User: The target is VapC2, an antibacterial toxin protein from Actinomycetes. What site does this 86-residue minibinder cover?

Target sequence: MHLSTVTRLELGFSARSGDVGREAFGLPPLSLMPIEHLTPAMEDRAFEVQMLLADRGHHRAPSIPDLLIAATAEKVGLTVLAVDKDFDLIAEITGQPVEMLELV

Starting binder: QDFFGFSILAPNGETPPSEKELRKILKGIEKAVEKIGKLSKEVLKFYLMIIGNLLPGYDAKELLKKADKMSEEEAREFLLKIVREN

Here is the predicted structure of the unmutated complex.
């Protein structure tokens, strides 16, 4: 299991305090998850996908974090395990593997 | 309610964790919940997603659906019960 640097920041944003965040990141499973950092290619791809989504007339675009996470996974060849349905919209463009964990 | 969903990046055909690795993960989750004391519901659900993906007999979608209807304290106890029983 790997963690996008974007998801690391999202988890940190959710922490109630810096002490809570630092301690949680020091424990398994988080301490055992390799971090996937952003590259220029991932950043450029996220924007390209954002423009392709806009071309399809989606009135609700995926969030900026979702675009970056998806571009990271695509470029390193990993599957996104997600609860956010906006990853399906991204996958319709890129063809990348996404496993949705939310029931509808 | 639109929950801020956390994502994991997984290799294709990922091998299940060893029994030793799984025990380390479960123990780490227990320590985080007990010692930190004030994990947000979003982080508790992230741990439930990991558990549902790794533990036989649990389904991540069902765990998250149940947790969505719980308070933070209820979700905390729900997570601890699962970790301690396994």
């Amino acid at each position: 299991m790997h963690l996008s640097t974007v998801t690391r920041l999202e988890l940190g944003f959710s922490a109630r305090s810096g002490d809570v965040g630092r301690e949680a990141f020091g424990l398994p499973p988080l301490s055992l998850m390799p971090i996937e950092h952003l590259t220029p290619a991932m950043e450029d791809r996220a924007f390209e996908v954002q423009m392709l989504l806009a071309d399809r007339g989606h009135h609700r675009a995926p969030s900026i974090p979702d675009l970056l996470i998806a571009a990271t996974a695509e470029k390193v060849g990993l599957t996104v395990l997600a609860v956010d349905k906006d990853f399906d919209l991204i996958a319709e463009i890129t063809g990348q593997p996404v496993e949705m964990l939310e029931l509808v | 309610q639109d929950f801020f969903g956390f994502s994991i990046l997984a290799p294709n055909g990922e091998t299940p964790p060893s029994e030793k690795e799984l025990r380390k993960i479960l123990k780490g989750i227990e320590k985080a919940v007990e010692k930190i004391g004030k994990l947000s519901k979003e982080v508790l659900k992230f741990y439930l997603m990991i558990i549902g993906n790794l533990l036989p007999g649990y389904d991540a979608k069902e765990l998250l659906k149940k947790a969505d209807k719980m308070s933070e304290e209820e979700a905390r106890e729900f997570l601890l019960k699962i970790v301690r029983e396994n």

Expert: The site combines an exposed strand with neighboring helices and loops. The binder's strand forms backbone hydrogen bonds with target His2, Thr79 and Leu81, while its helices cover target Leu11, Pro29 and Leu101. Every structure and binding effect here is computed rather than measured.

User: What does S7A/V43W do?

Expert: It is predicted to strengthen binding and becomes the running best. In the binder's second helix, Val43 only grazes the target, whereas Trp43 fills a largely hydrophobic patch including target Leu11, Phe25 and Leu30. On the strand, Ala7 settles against target Phe87. Either mutation could supply the gain.

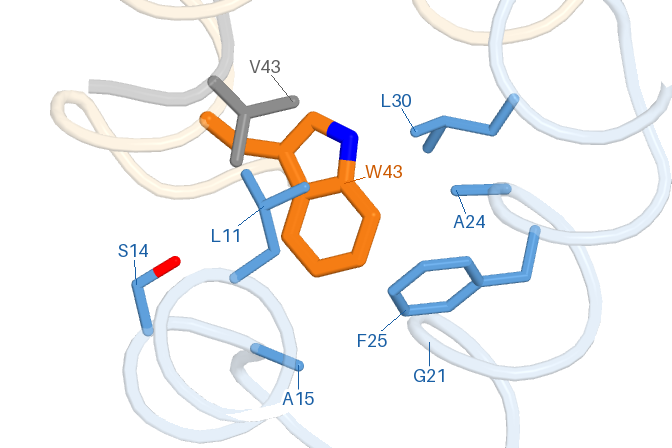
V43W, with the old side chain gray, the new one orange, and target residues including Leu11, Phe25 and Leu30 blue. Each close-up shows one of several predicted models, with close polar atoms joined by dashes; the text follows the consensus of the predictions, so the two can differ.

User: How about F4L/E72Y?

Expert: It ranks about the same and is not kept. In a binder loop, Leu4 brushes target Val83, where Phe4 has no lasting contact. Tyr72 gives up the fourth helix's salt bridge to target Arg16, which appears dispensable.

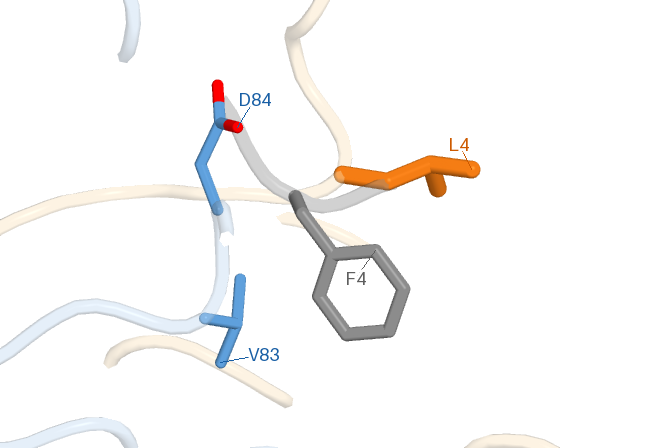
F4L near target Val83 and Asp84.

User: And K61L?

Expert: Predicted binding hardly changes, so Lys61 stays. This third-helix position trades packing against target Val83 and Leu103 for Glu102, apparently an even exchange.

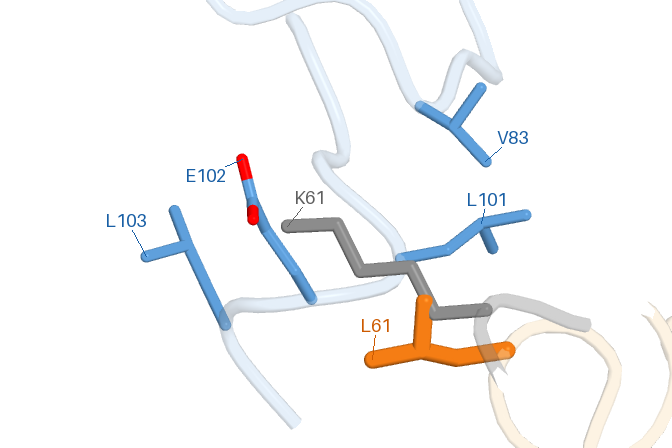
K61L with target Val83, Leu101, Glu102 and Leu103.

User: What happens with A7E/L9Y/L54F?

Expert: This variant ranks worse. Binder Tyr9 reaches more target residues than leucine, and Phe54 retains contact with target Met1. However, Glu7 puts a negative charge near target Glu10, Asp66 and Asp84. Repulsion is a plausible cause, though it is not isolated.

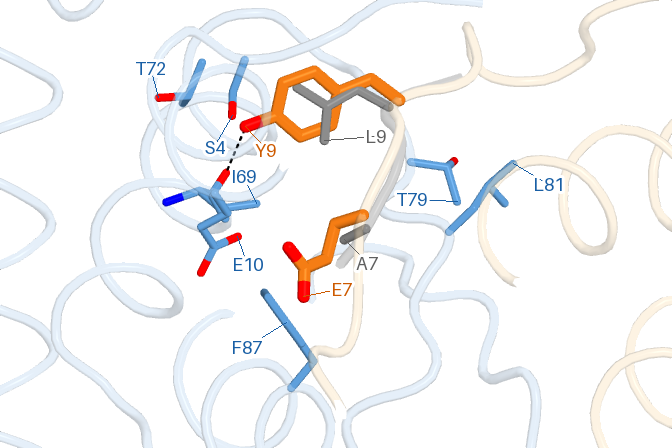
L9Y and A7E with target residues including Glu10, Ile69 and Phe87.

User: What about P11T/K35R?

Expert: The ranking holds level, and neither is adopted. Binder Thr11 loosens proline's contact with target Leu78, while Arg35, in the first helix, preserves lysine's charge and salt bridge to target Glu23.

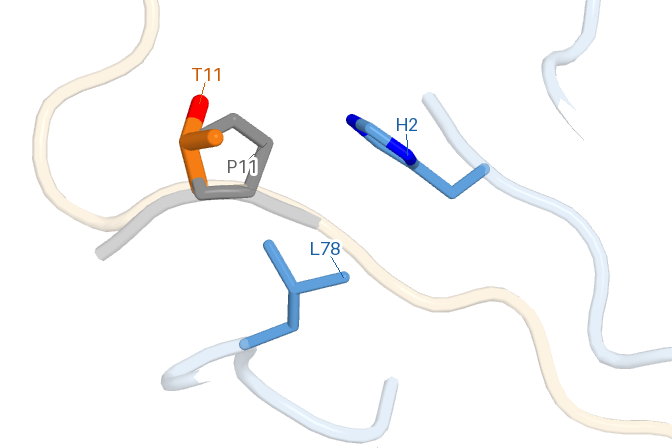
P11T beside target His2 and Leu78.

User: And N12K?

Expert: It makes no clear predicted difference and is set aside. The binder loop loses its hydrogen bond from Asn12 to target Thr79, suggesting that this bond contributes little.

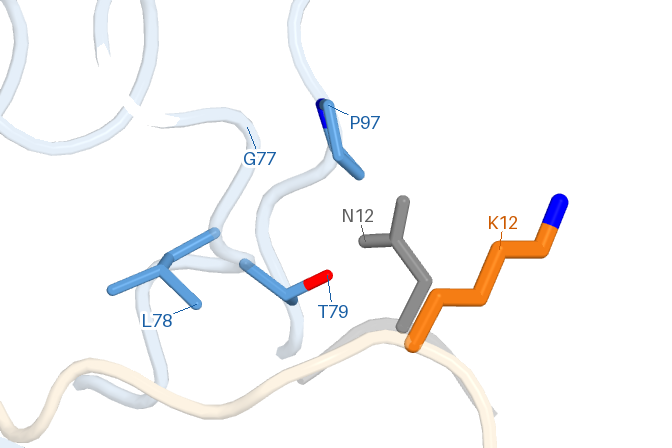
N12K near target Gly77, Leu78, Thr79 and Pro97.

User: How does W43I/D59N fare?

Expert: It roughly ties the running best, which stays. Binder Ile43 touches target Ser14 and Ala15 instead of tryptophan's broad patch, and loop position 59 remains peripheral. New packing between binder Tyr47 and target Leu30 may compensate.

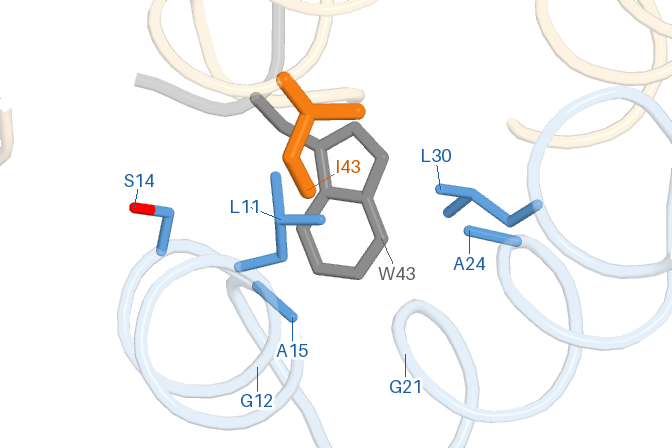
W43I with target residues including Leu11, Ser14 and Ala15.

User: What does I29Y/Y47A do?

Expert: It is predicted to weaken binding greatly. Binder Ile29 and Tyr47 normally meet target Pro29 from the first and second helices. The variant cannot be placed reliably, so its contacts are unknown. Enlarging one side chain while truncating the other may disrupt that packing or the binder's fold.

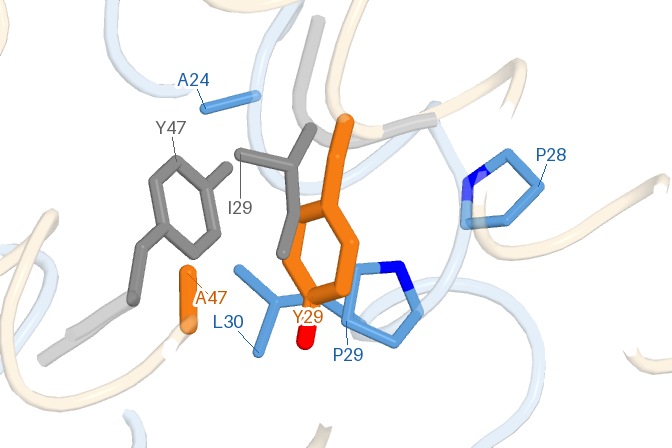
I29Y/Y47A with target Ala24, Pro28, Pro29 and Leu30.

User: And L9I/F46L?

Expert: The pair ranks worse. Binder Leu9 nestles among target His2, Ala73, Leu78 and Val80, whereas Ile9 makes only glancing contacts and loses the backbone bond to His2. Branching nearer the backbone may fit poorly here. Binder Leu46 also loses phenylalanine's contact with target Leu3, so both could contribute.

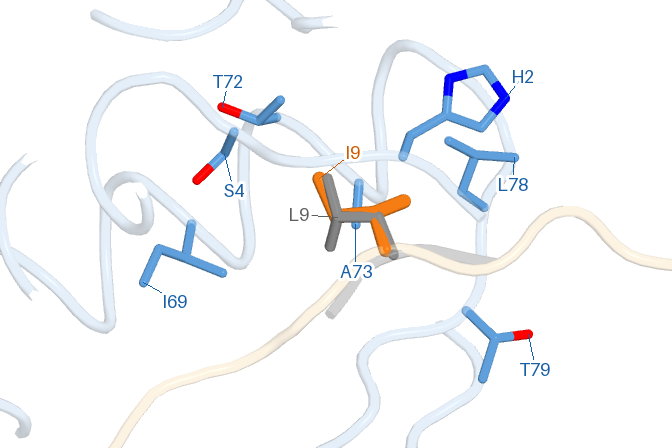
L9I with target residues including His2, Ala73 and Leu78.

User: What about P11Y?

Expert: Expected binding is similar, so proline stays. Binder Tyr11 keeps contact with target Leu78 and adds His2, but contacts elsewhere come and go, perhaps cancelling any benefit.

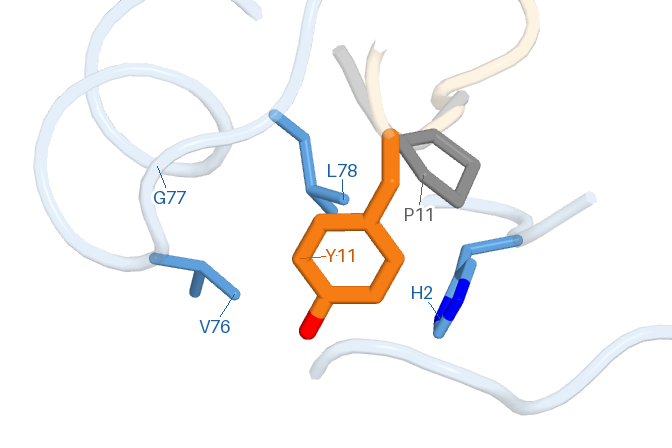
P11Y near target His2, Val76, Gly77 and Leu78.

User: How does F6K/I8S/A10T compare?

Expert: These strand mutations are predicted to weaken binding. Binder Lys6 gains a salt bridge to target Glu10 but leaves Leu11, and binder Ser8 loses packing against target Met33 and Leu81. Binder Thr10 keeps alanine's contacts. Since the backbone bonds survive, lost hydrophobic packing is the likely cost.

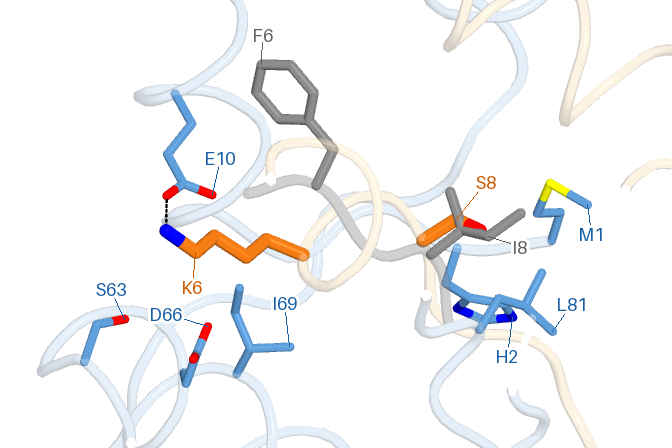
I8S and F6K with target residues including Met1, Glu10 and Leu81.

User: And A10I?

Expert: It ranks better and is carried forward. Binder Ile10 keeps the backbone bond to target Thr79 and now packs against that residue instead of Leu81, which binder Asn53 picks up. Isoleucine's extra surface and preference for strands may both help.

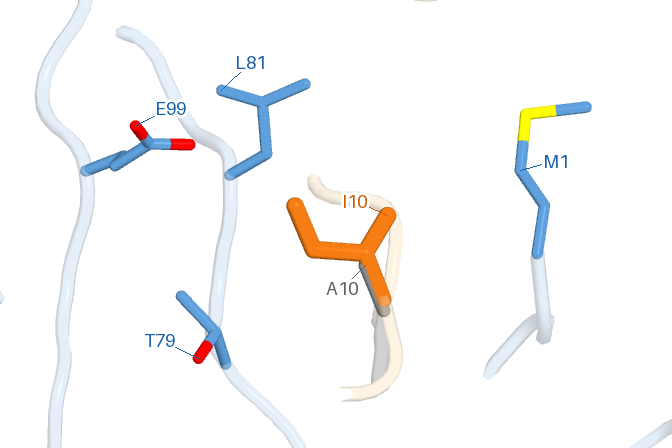
A10I with target Met1, Thr79, Leu81 and Glu99.

User: What does M49V do?

Expert: Predicted binding weakens. Both side chains reach target Leu101 from the second helix, but with valine, binder Ile8 loses packing against target Met33 and Leu81. The longer methionine may support the neighboring strand, and it generally suits helices better.

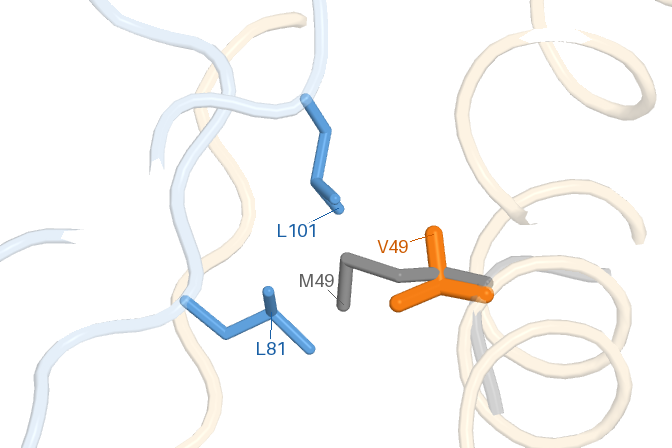
M49V beside target Leu81 and Leu101.

User: How about N12V/E14F/I25M?

Expert: It ranks worse. Binder Met25 adds target Met1 and Leu32 to its Pro29 contact, but the loop mutations remove hydrogen bonds to target Thr79 and the Met1 backbone. Because N12K loses the Thr79 bond harmlessly, that loss alone is an unlikely explanation.

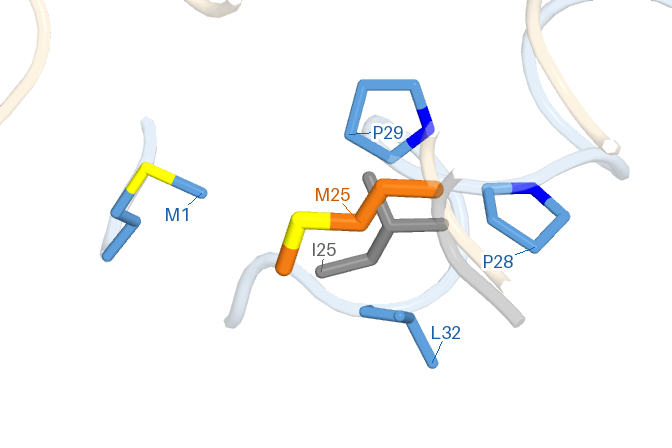
I25M with target Met1, Pro28, Pro29 and Leu32.

User: And I36Y/W43I?

Expert: This combination is predicted to weaken binding. In the first helix, Tyr36 abandons target Val20 and Ala24 for Leu27, while binder Ile43 loses tryptophan's broad packing and hydrogen bonds. The earlier tolerance of W43I points toward Tyr36 or the combination, although the running best has changed in between.

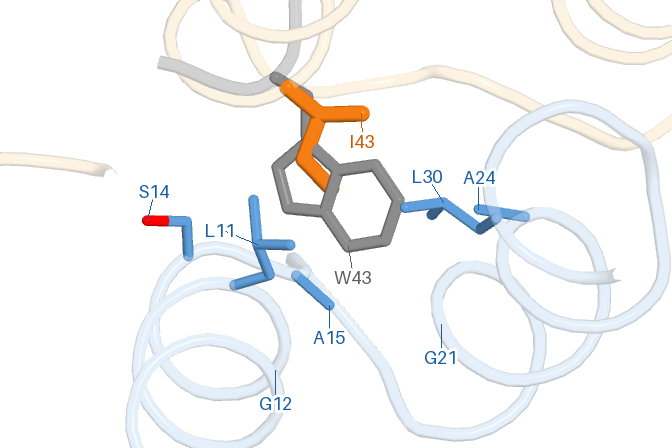
W43I with target residues including Leu11, Ser14, Ala24 and Leu30.

User: What happens with N53K/K61Q/D68I?

Expert: It ranks better and becomes the running best. Binder Lys53 exchanges packing against target Leu81 for a salt bridge to Glu99. In the third helix, Gln61 keeps target Leu101 and adds a hydrogen bond to the Glu102 backbone, while Ile68 offers target Leu103 a hydrophobic partner in place of aspartate. Their separate contributions are unresolved.

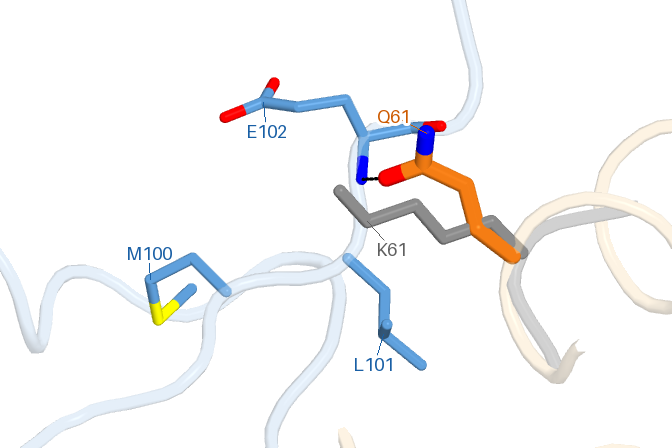
K61Q beside target Met100, Leu101 and Glu102.

User: And K38D?

Expert: The ranking is essentially unchanged, so it is not kept. In a binder loop, Asp38 forms a salt bridge with target Arg16, which lysine only skims. The accompanying loss of a backbone bond between binder Phe6 and target Val83 may offset it.

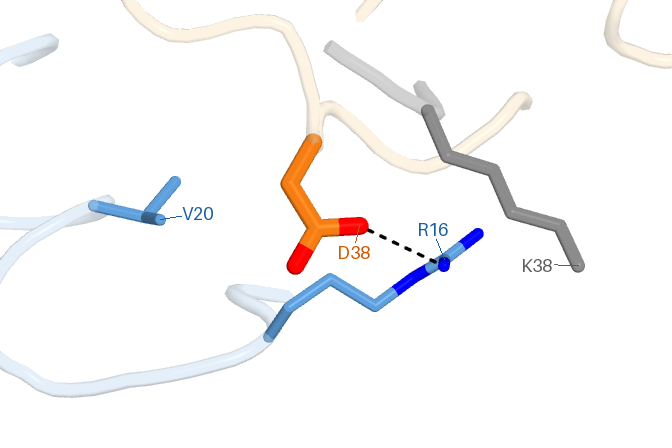
K38D near target Arg16 and Val20, with the old binder overlaid on the new pose.

User: What about I29L/K35E/G37W?

Expert: Weaker binding is predicted. Binder Leu29 still meets target Pro29, but Glu35 loses the salt bridge to target Glu23, and Trp37 finds no stable partner. Charge reversal or replacing a flexible loop glycine could be responsible.

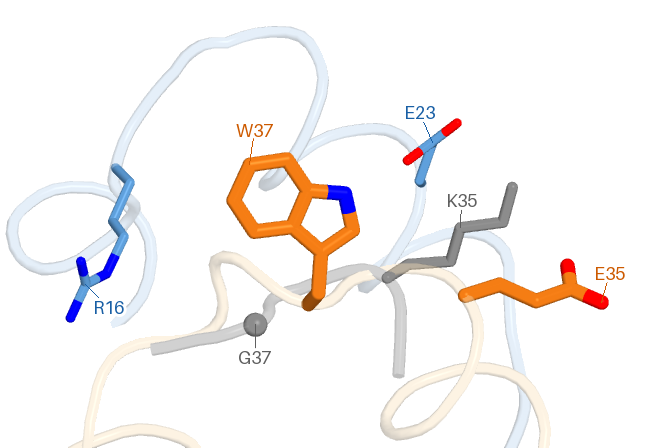
K35E and G37W near target Arg16 and Glu23.

User: How does K38D/E42D fare?

Expert: It ranks alongside the running best without replacing it. Binder Asp38 again pairs with target Arg16, while the shorter Asp42 in the second helix largely withdraws from target Ser14. The added salt bridge again brings no net gain.

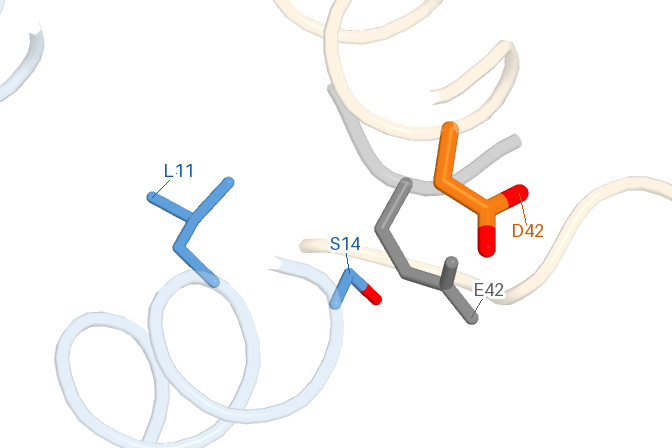
E42D beside target Leu11 and Ser14.

User: Which design is best overall?

Expert: The one carrying S7A/A10I/V43W/N53K/K61Q/D68I, which ranks far better than the start and has a confidently predicted interface.

Final binder: QDFFGFAILIPNGETPPSEKELRKILKGIEKAVEKIGKLSKEWLKFYLMIIGKLLPGYDAQELLKKAIKMSEEEAREFLLKIVREN

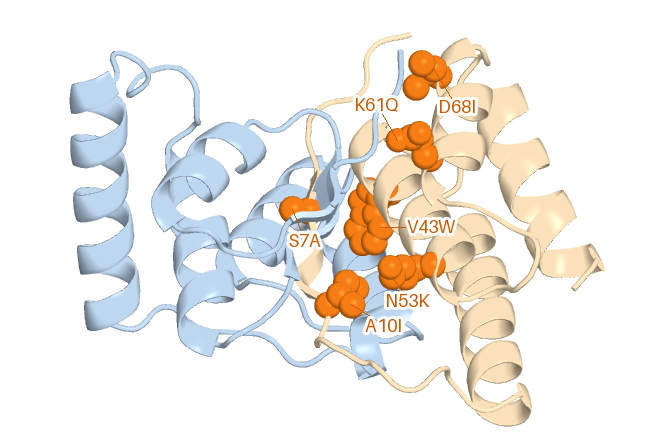
The final complex, with the target pale blue, the binder pale orange and the mutated side chains as orange spheres.

User: What does this target want from a binder?

Expert: The predictions favor a strand that pairs with the target's backbone and carries hydrophobic side chains: binder Phe6, Ile8, Leu9 and Ile10, with a small residue at 7. Of the retained mutations, only A10I shows its benefit alone.

On the binder's helices, they favor Ile29 and Tyr47 against target Pro29, Ile36 against target Val20 and Ala24, aromatics at 43 and 46 over target Leu11 and Leu30, and Met49 against target Leu101, though isoleucine at 43 is tolerated in one variant. Around the edges, binder Lys35 and Lys53 complement target Glu23 and Glu99, while binder Gln61 and Ile68 hold the target's tail.

They disfavor valine at binder position 49 and, on evidence from combined mutations, acids at 7 or 35, polar residues at 6 and 8, isoleucine at 9, bulky aromatics at 36 or 37, and especially I29Y/Y47A. Extra loop contacts at binder positions 11 and 38 bring little predicted benefit.